# Nanobody variants against a PPOX class F420-dependent oxidoreductase

Target, a PPOX class F420-dependent oxidoreductase from Actinomycetota: MPPTFADIAKSRYVLLTTFTKDGRPKPTPIWAAPDRDRLLVITEEKSWKVKRIRNNPQIMLAACDVRGRPKSDPVEATAAILDKSHTAAVYDAIGKRYGILGRVFNWFSKLRGGMENNVGLELRPAR

Starting nanobody, numbered sequentially along the chain: EVQLVESGGGLVQPGRSLTLSCAASGFTVSNALMGWYRQAPGKQRELVAAILKGSAFYADSVKGRFTISRDNAKNSIYLQMNSLRPEDTALYYCARIKLYSTGRPSYYWGQGTQVTVSS

Computed backbone of the complex, before any changes:
Amino acid sequence: MPPTFADIAKSRYVLLTTFTKDGRPKPTPIWAAPDRDRLLVITEEKSWKVKRIRNNPQIMLAACDVRGRPKSDPVEATAAILDKSHTAAVYDAIGKRYGILGRVFNWFSKLRGGMENNVGLELRPAR
Amino acid sequence: EVQLVESGGGLVQPGRSLTLSCAASGFTVSNALMGWYRQAPGKQRELVAAILKGSAFYADSVKGRFTISRDNAKNSIYLQMNSLRPEDTALYYCARIKLYSTGRPSYYWGQGTQVTVSS
Repeated sequence: MPPTFADIAKSRYVLLTTFTKDGRPKPTPIWAAPDRDRLLVITEEKSWKVKRIRNNPQIMLAACDVRGRPKSDPVEATAAILDKSHTAAVYDAIGKRYGILGRVFNWFSKLRGGMENNVGLELRPAR
Repeated sequence: EVQLVESGGGLVQPGRSLTLSCAASGFTVSNALMGWYRQAPGKQRELVAAILKGSAFYADSVKGRFTISRDNAKNSIYLQMNSLRPEDTALYYCARIKLYSTGRPSYYWGQGTQVTVSS
């Protein structure tokens, strides 16, 4: 059976594929925290993946290992960039999902200016 | 080439102290996110402490008993372990931790040094 968005959400690592304007895929392994029917991601606001999502919110998601090697077929999804006011809540979700490493990441990221420099993404199933 | 060499492990009685050392080469510890992990038999490797510049993070189980520190001149980090308990028995690893902006970790590991706290 093909994987669902919910199946992907159970994976410790998710392969997020964003697309360039000319349609080339750019896969990136990420942490993603489940929140109801969506996944929450923290990332740099000025990153290329954020720029690509602004241009094309259509993405693909797959389960992957820590190195980004796929463990499932991909599923279609959409991504949205959350308002900066949500950044703290996204950090909290990452901390809850990933245990002590999530708390270390939040500590490290905030020391490096993450509250100012990062933004949350929400990933949702495609319609 | 990144290398991490741990030392200072051994057998100690409960309640005693031990200092672990980690000498790094191939990079400068002063700007790196460094940490100590431990792995008890049959268990997953778990974070004990991390250090970045002047700030440290501790696992709840060791907070108040263990202190991570850095000596930039020797390009080394240390773990001072006080009030040791049998539960602290594990193979202790030094790590350079790279965290991607999306949270995913990457590690360079040392070989580990054994700490045994006998009852």

Nothing here is measured in the lab: all structures and effects on binding are computed predictions.

## 1. L33D/P105A

Q: What happens when the binder takes L33D/P105A, in CDR1 and CDR3?

A: The mutant ranks far lower than the starting baseline and cannot be placed reliably on the target. In the baseline, binder Leu33 rests against target Trp107 and Phe108, and binder Pro105 against target Trp31. A charge beside aromatic rings and the loss of a rigid proline could both be costly.

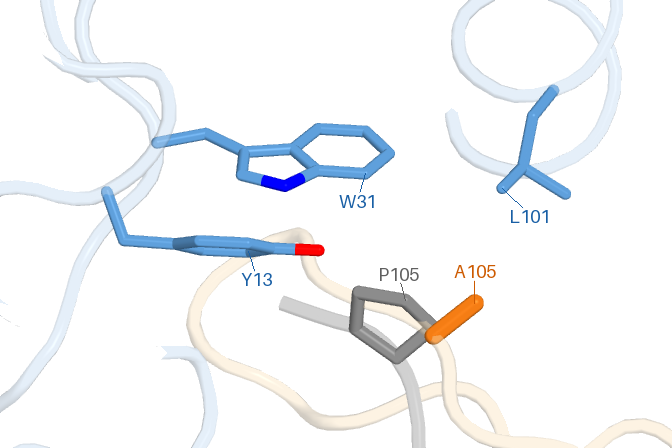
P105A near target Tyr13, Trp31 and Leu101, with the old side chain gray, the new one orange and target residues blue. Here and below, any dashes link polar atoms that lie close in one sampled model; some don't hold up in repeat predictions, and the text doesn't count them.

## 2. S55K

Q: How does the CDR2 swap S55K fare?

A: It scores far above the start and becomes the baseline. Binder Ser55 touches target Trp107 and Leu111 and hydrogen-bonds to the former, while Lys55 keeps only the Trp107 packing.

Elsewhere, binder Leu33 moves from target Trp107 and Phe108 to Val104, and binder Leu99 leaves target Phe108. Binder Leu47 reaches target Leu101, and the backbone of binder Tyr58 hydrogen-bonds to target Arg103. The gain may come from this resettling, since the lysine finds no new partner.

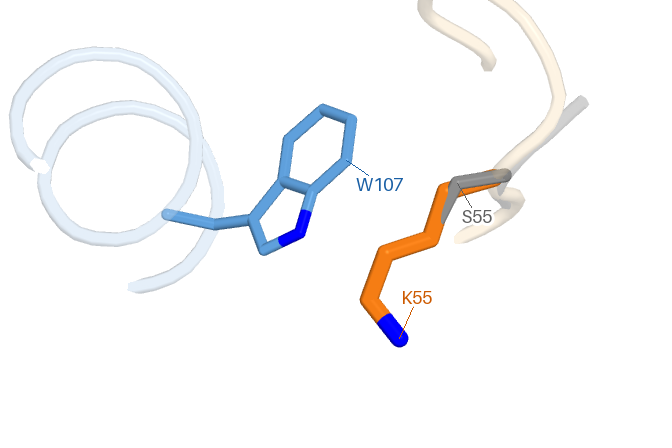
S55K beside target Trp107, with the old binder laid onto the new pose.

## 3. L33N/L99V

Q: What follows from replacing two binder leucines, L33N/L99V?

A: The mutant is far inferior by the score. Binder Asn33 only grazes target Val104, where leucine packs. In CDR3, Val99 keeps target Phe105 but loses Leu101. Either added polarity or shorter reach could loosen the fit against this hydrophobic helix.

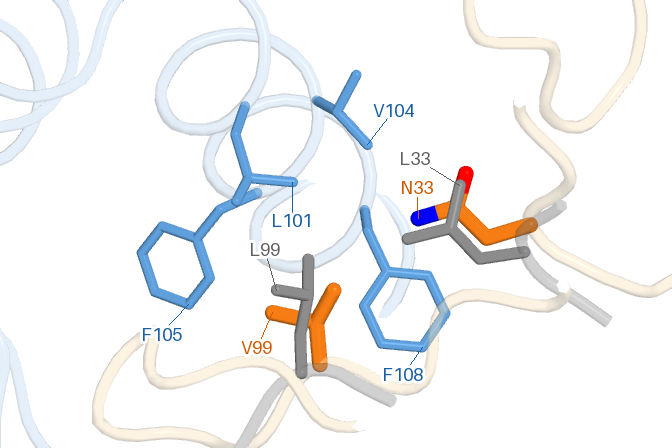
L33N/L99V with target Leu101, Val104, Phe105 and Phe108.

## 4. L52F/P105M

Q: Where does L52F/P105M, spanning CDR2 and CDR3, rank?

A: It ranks lower than the baseline. Binder Phe52 meets target Trp107 and Phe108, as leucine does. Binder Pro105 touches target Tyr13, Trp31, Val66 and Leu101, of which Met105 retains only Leu101. The compact proline ring seems to suit that spot, although the paired swap may share the blame.

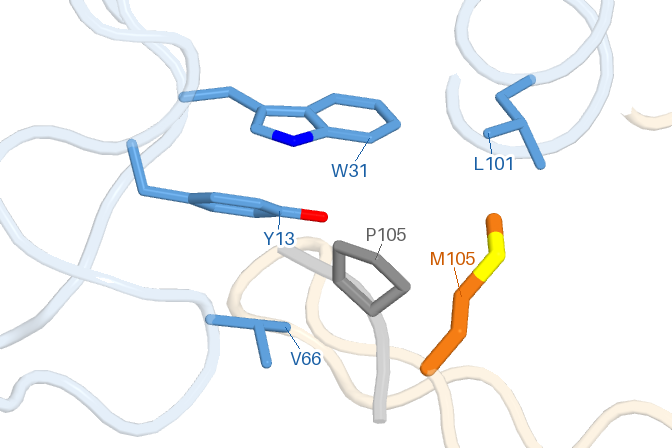
P105M among target Tyr13, Trp31, Val66 and Leu101.

## 5. L52T/G103E

Q: How do two polar swaps, L52T/G103E, affect the binder?

A: Together they score far below the baseline. Binder Thr52 keeps target Trp107 and Phe108. In CDR3, Gly103 only brushes target Trp31 and Phe105, whereas Glu103 touches target Ile30, hydrogen-bonds to Thr43 and forms a salt bridge with Lys49. However, binder Ile97 and Leu99 both leave target Leu101, so the new polar links may not repay the lost packing.

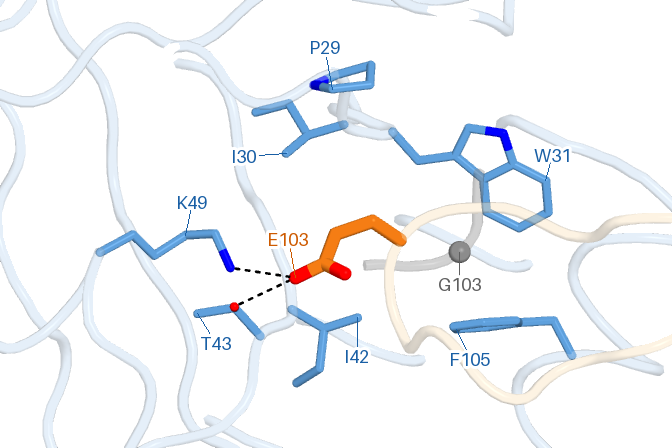
G103E with target residues including Ile30, Trp31, Thr43 and Lys49.

## 6. R104E

Q: What does reversing a CDR3 charge with R104E do?

A: The mutant ranks lower. Binder Arg104 lies against target Tyr13, Pro29 and Val66 and hydrogen-bonds to the Val66 backbone. Glu104 keeps only the Val66 packing, and binder Ser101 and Thr102 lose contacts too. Glutamate probably covers too little of this largely nonpolar patch.

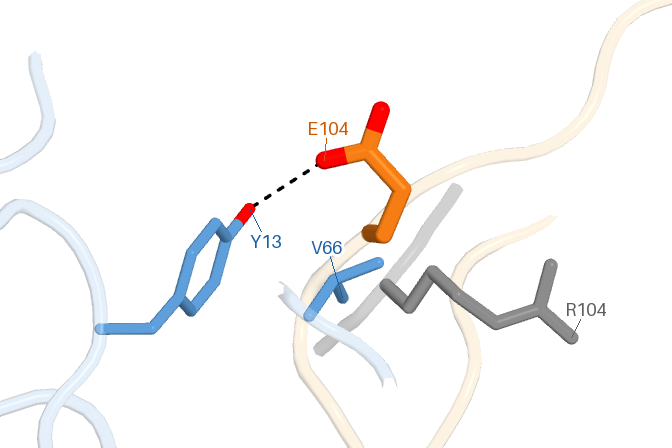
R104E near target Tyr13 and Val66, with the old binder laid onto the new pose.

## 7. G103V

Q: How does the binder respond to G103V alone?

A: It is inferior by the score. Binder Val103 packs against target Trp31 and Phe105, which glycine scarcely reaches, and adds a backbone hydrogen bond to Trp31. Yet binder Leu99 loses target Leu101, and binder Thr102 loses target Ile30 and Thr43. Glycine may permit a loop shape that seats its neighbors well.

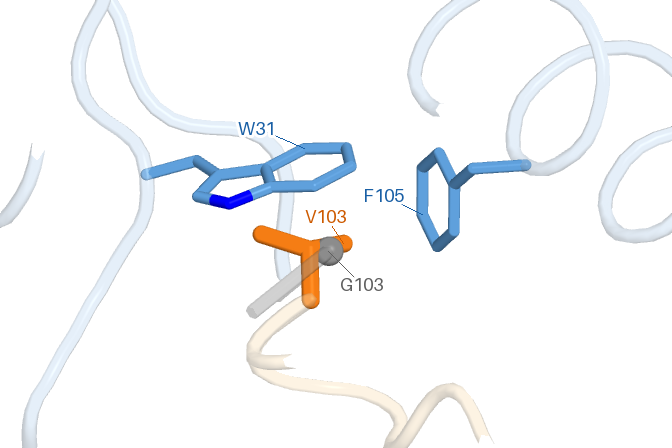
G103V beside target Trp31 and Phe105.

## 8. T102V/R104Y

Q: What comes of T102V/R104Y in CDR3?

A: The pair scores below the baseline. Binder Val102 meets target Trp31 and Phe105 instead of threonine's partners, Ile30 and Thr43. Binder Tyr104 keeps target Pro29 and Val66 and adds Arg67, but gives up Tyr13 and the backbone hydrogen bond. The loop appears to shift, and either swap could be responsible.

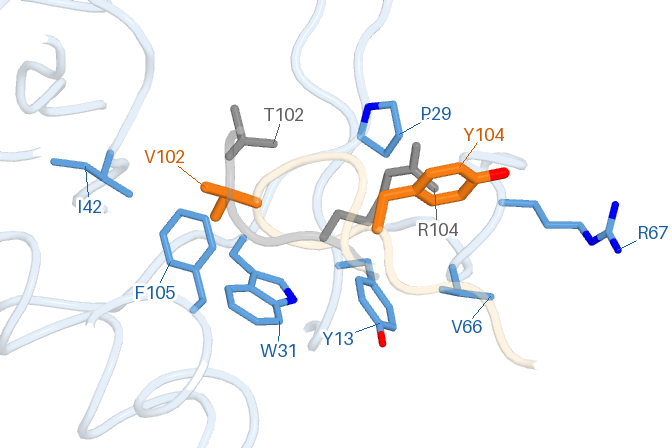
T102V/R104Y with target residues including Pro29, Trp31, Val66, Arg67 and Phe105.

## 9. I97P

Q: What is the effect of I97P, near the base of CDR3?

A: The mutant ranks far lower, and its position on the target is uncertain. In the baseline, binder Ile97 touches target Leu101. Proline restricts the backbone and removes an amide hydrogen, which may distort the loop that follows.

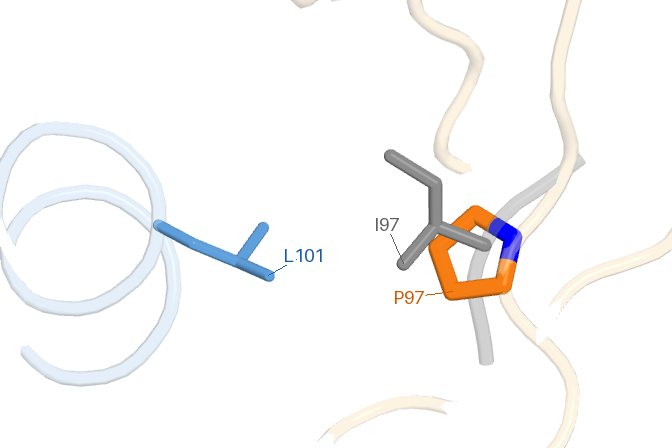
I97P near target Leu101, with the mutant laid onto the earlier design's pose.

## 10. L99Y/G103I

Q: How do two larger CDR3 side chains, L99Y/G103I, compare with the baseline?

A: They are inferior by the score. Binder Tyr99 trades target Leu101 and Phe105 for Phe108. Binder Ile103 spreads over target Tyr13, Pro29, Ile30 and Trp31, while binder Ile97, Ser101 and Thr102 all lose contacts. The added bulk seems to displace existing packing.

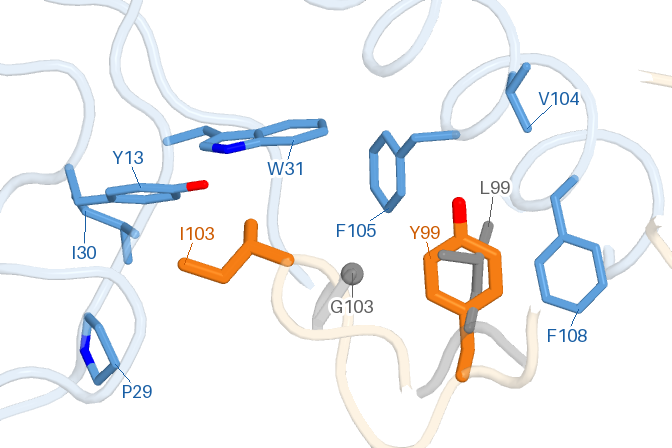
L99Y/G103I near target residues including Tyr13, Trp31, Phe105 and Phe108, with the old binder laid onto the new pose.

## 11. I97V/R104F

Q: Where does the CDR3 pair I97V/R104F land?

A: It ranks higher and joins S55K in the baseline. Binder Val97 preserves the contact with target Leu101. Binder Phe104 forgoes arginine's hydrogen bond but keeps target Tyr13, Pro29 and Val66 and adds Ile30 and Trp31. Binder Thr102 gains target Val41 and a hydrogen bond to the Trp31 backbone. A phenyl ring plausibly suits this nonpolar patch, though neither swap is tested alone.

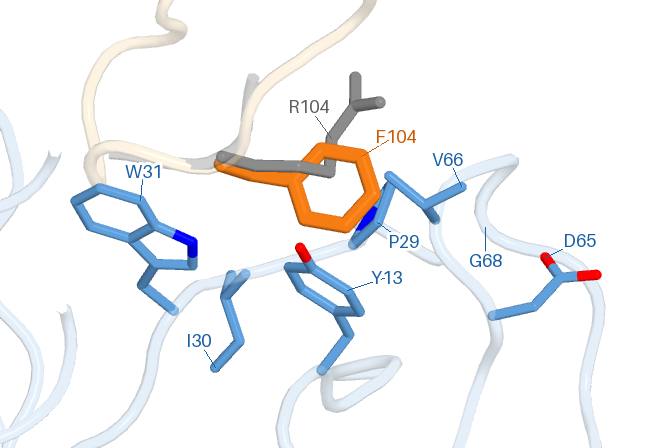
R104F among target residues including Tyr13, Pro29, Ile30, Trp31 and Val66.

## 12. F57R/S101D

Q: What happens when F57R/S101D adds charges to CDR2 and CDR3?

A: The mutant scores below the new baseline. Binder Arg57 keeps target Val104 but loses Trp107. Binder Asp101 gains hydrogen bonds to target Thr43 and the Glu44 backbone, plus a salt bridge with Lys49. It also puts a negative charge beside target Glu44, where serine is neutral. That repulsion or the lost aromatic packing may outweigh the new bonds.

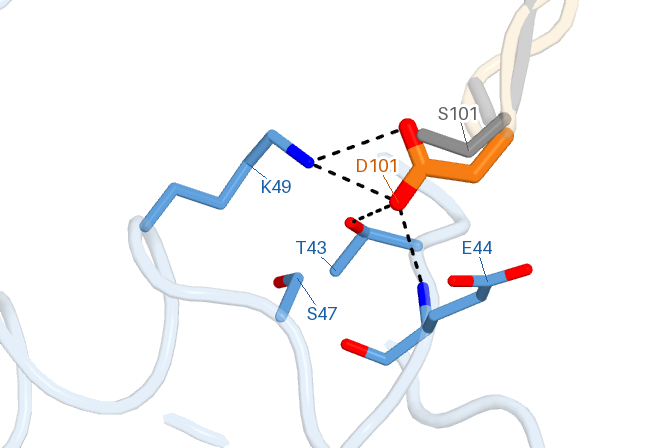
S101D with target Thr43, Glu44, Ser47 and Lys49.

## 13. G103A/F104L

Q: How does G103A/F104L, at adjacent CDR3 positions, turn out?

A: It is far inferior by the score. Binder Leu104 touches the same target residues as phenylalanine, and binder Ala103 just brushes target Pro29, so these contacts hardly explain the drop. The cost may be indirect: binder Val97 loses target Leu101, and binder Thr102 loses target Ile30 and its hydrogen bond to Trp31.

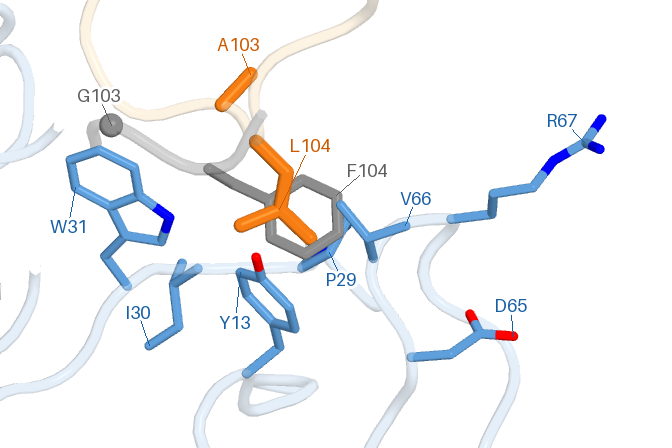
G103A/F104L with target residues including Tyr13, Pro29, Ile30, Trp31 and Val66.

## 14. K55Y/F104K

Q: What does K55Y/F104K do to the binder's standing?

A: The mutant ranks far lower, with no dependable model of the complex. In the baseline, binder Lys55 leans on target Trp107, and binder Phe104 covers the patch around target Trp31. Lysine may be a poor substitute for that ring, but its effect cannot be separated from that of K55Y.

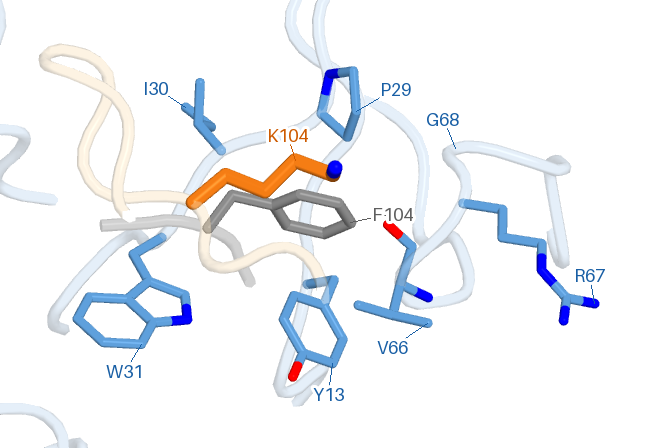
F104K with target residues including Tyr13, Pro29, Trp31 and Val66.

## 15. Y100G

Q: What results when Y100G removes a ring from CDR3?

A: The mutant is superior by the score and is carried forward as the baseline. Binder residue 100 makes only glancing contact with target Phe105 before and after, so the contacts do not explain the gain. Glycine might let the loop settle with less strain.

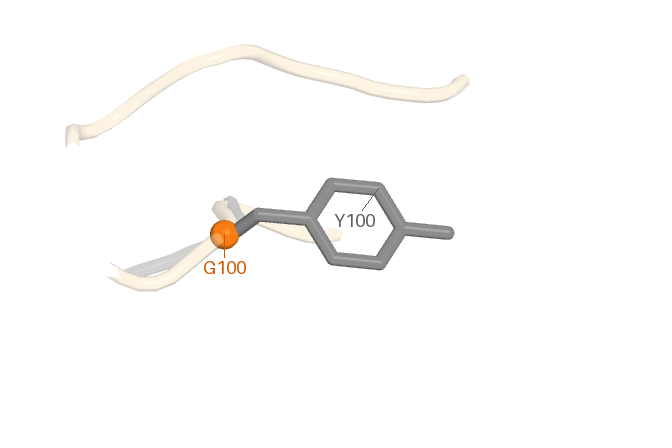
Y100G, with no target residue close enough to be drawn.

## 16. G103R

Q: How does the binder fare with G103R?

A: It scores far below the baseline. The binder's new arginine presses against target Trp31 and Phe105, but binder Val97 and Leu99 lose target Leu101, and binder Ser101 loses target Glu44. Again, a side chain here seems to unseat the surrounding loop.

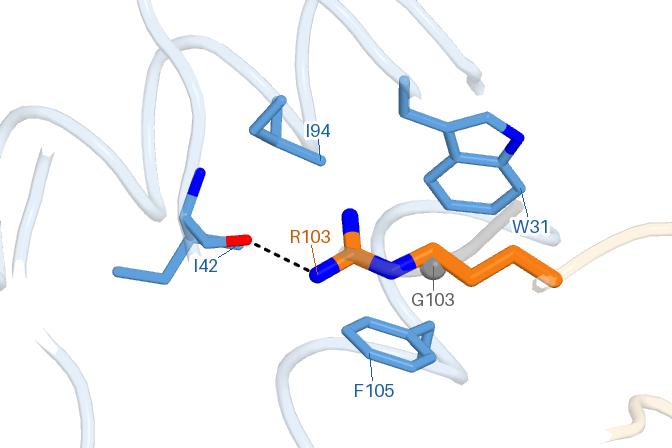
G103R with target Trp31, Ile42, Ile94 and Phe105.

## 17. A59D

Q: What does A59D in CDR2 bring?

A: It ranks about level with the baseline and is not kept. Binder Asp59 packs against target Ile100, which alanine only skims. An acidic side chain probably gains little from a hydrocarbon neighbor.

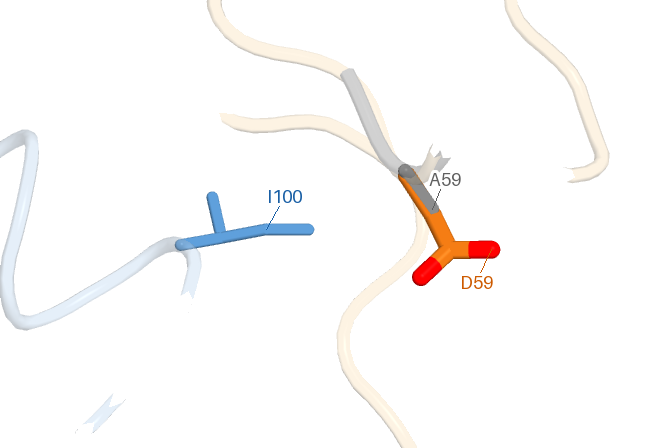
A59D beside target Ile100.

## 18. G103I

Q: Where does the binder swap G103I rank on its own?

A: It ranks far lower. Binder Ile103 makes fuller contact than glycine with target Trp31 and Phe105. Meanwhile, binder Leu99 loses target Leu101, binder Thr102 loses target Ile30, and binder Ser101 loses its hydrogen bond to target Lys49. This too suggests that the loop needs glycine's small size or backbone freedom.

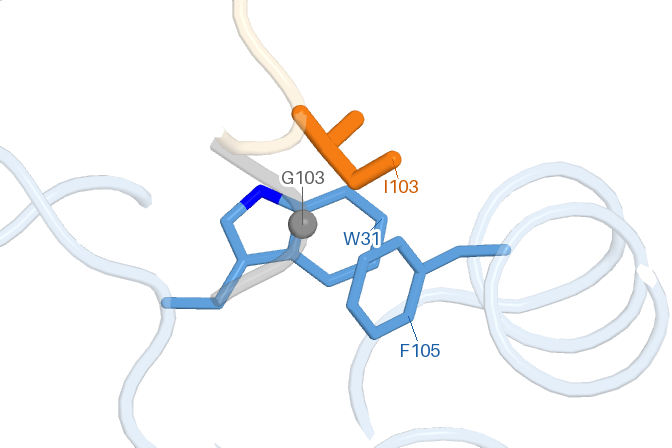
G103I beside target Trp31 and Phe105.

## What this target wants from a binder

The best design overall carries S55K/I97V/Y100G/R104F, scores far above the start and has a confidently predicted interface.

Its sequence is: EVQLVESGGGLVQPGRSLTLSCAASGFTVSNALMGWYRQAPGKQRELVAAILKGKAFYADSVKGRFTISRDNAKNSIYLQMNSLRPEDTALYYCARVKLGSTGFPSYYWGQGTQVTVSS

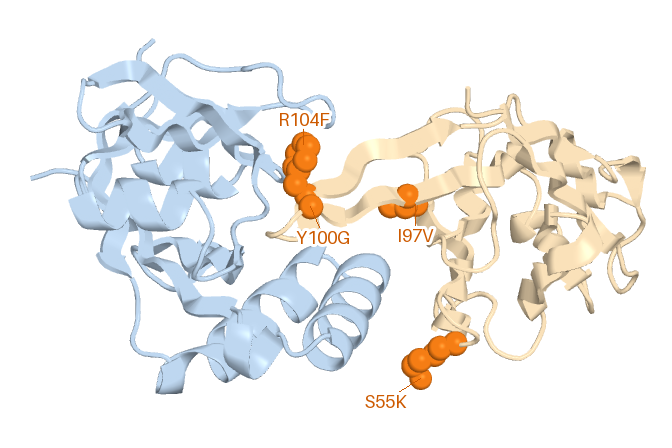
The whole final complex, with the target pale blue, the binder pale orange and side chains that differ from the start as orange spheres.

The predictions favor nonpolar cover for the target's helical face from Ile100 to Phe108. Binder Leu33, Leu47, Leu52, Phe57, Val97 and Leu99 supply it, while binder Lys53 and Lys55 lie against target Phe108 and Trp107, respectively. Lysine is strongly preferred to serine at binder position 55.

For the patch formed by target Tyr13, Pro29, Ile30, Trp31 and Val66, they favor a phenyl ring at binder position 104, tested together with Val97, and a compact proline at 105. Small, neutral polar residues suit the adjoining surface, where binder Ser101 hydrogen-bonds to target Lys49 and binder Thr102 to the backbone of target Trp31. Glycine is preferred to tyrosine at binder position 100 and to every replacement tried at 103.

The predictions disfavor proline at binder position 97 and glutamate at 104. Paired swaps also cast doubt on polar residues at binder position 33 and on replacing its Leu52, Phe57 or Leu99. Above all, they argue against adding local contacts at the expense of the packing between CDR3 and target Leu101 and Ile30.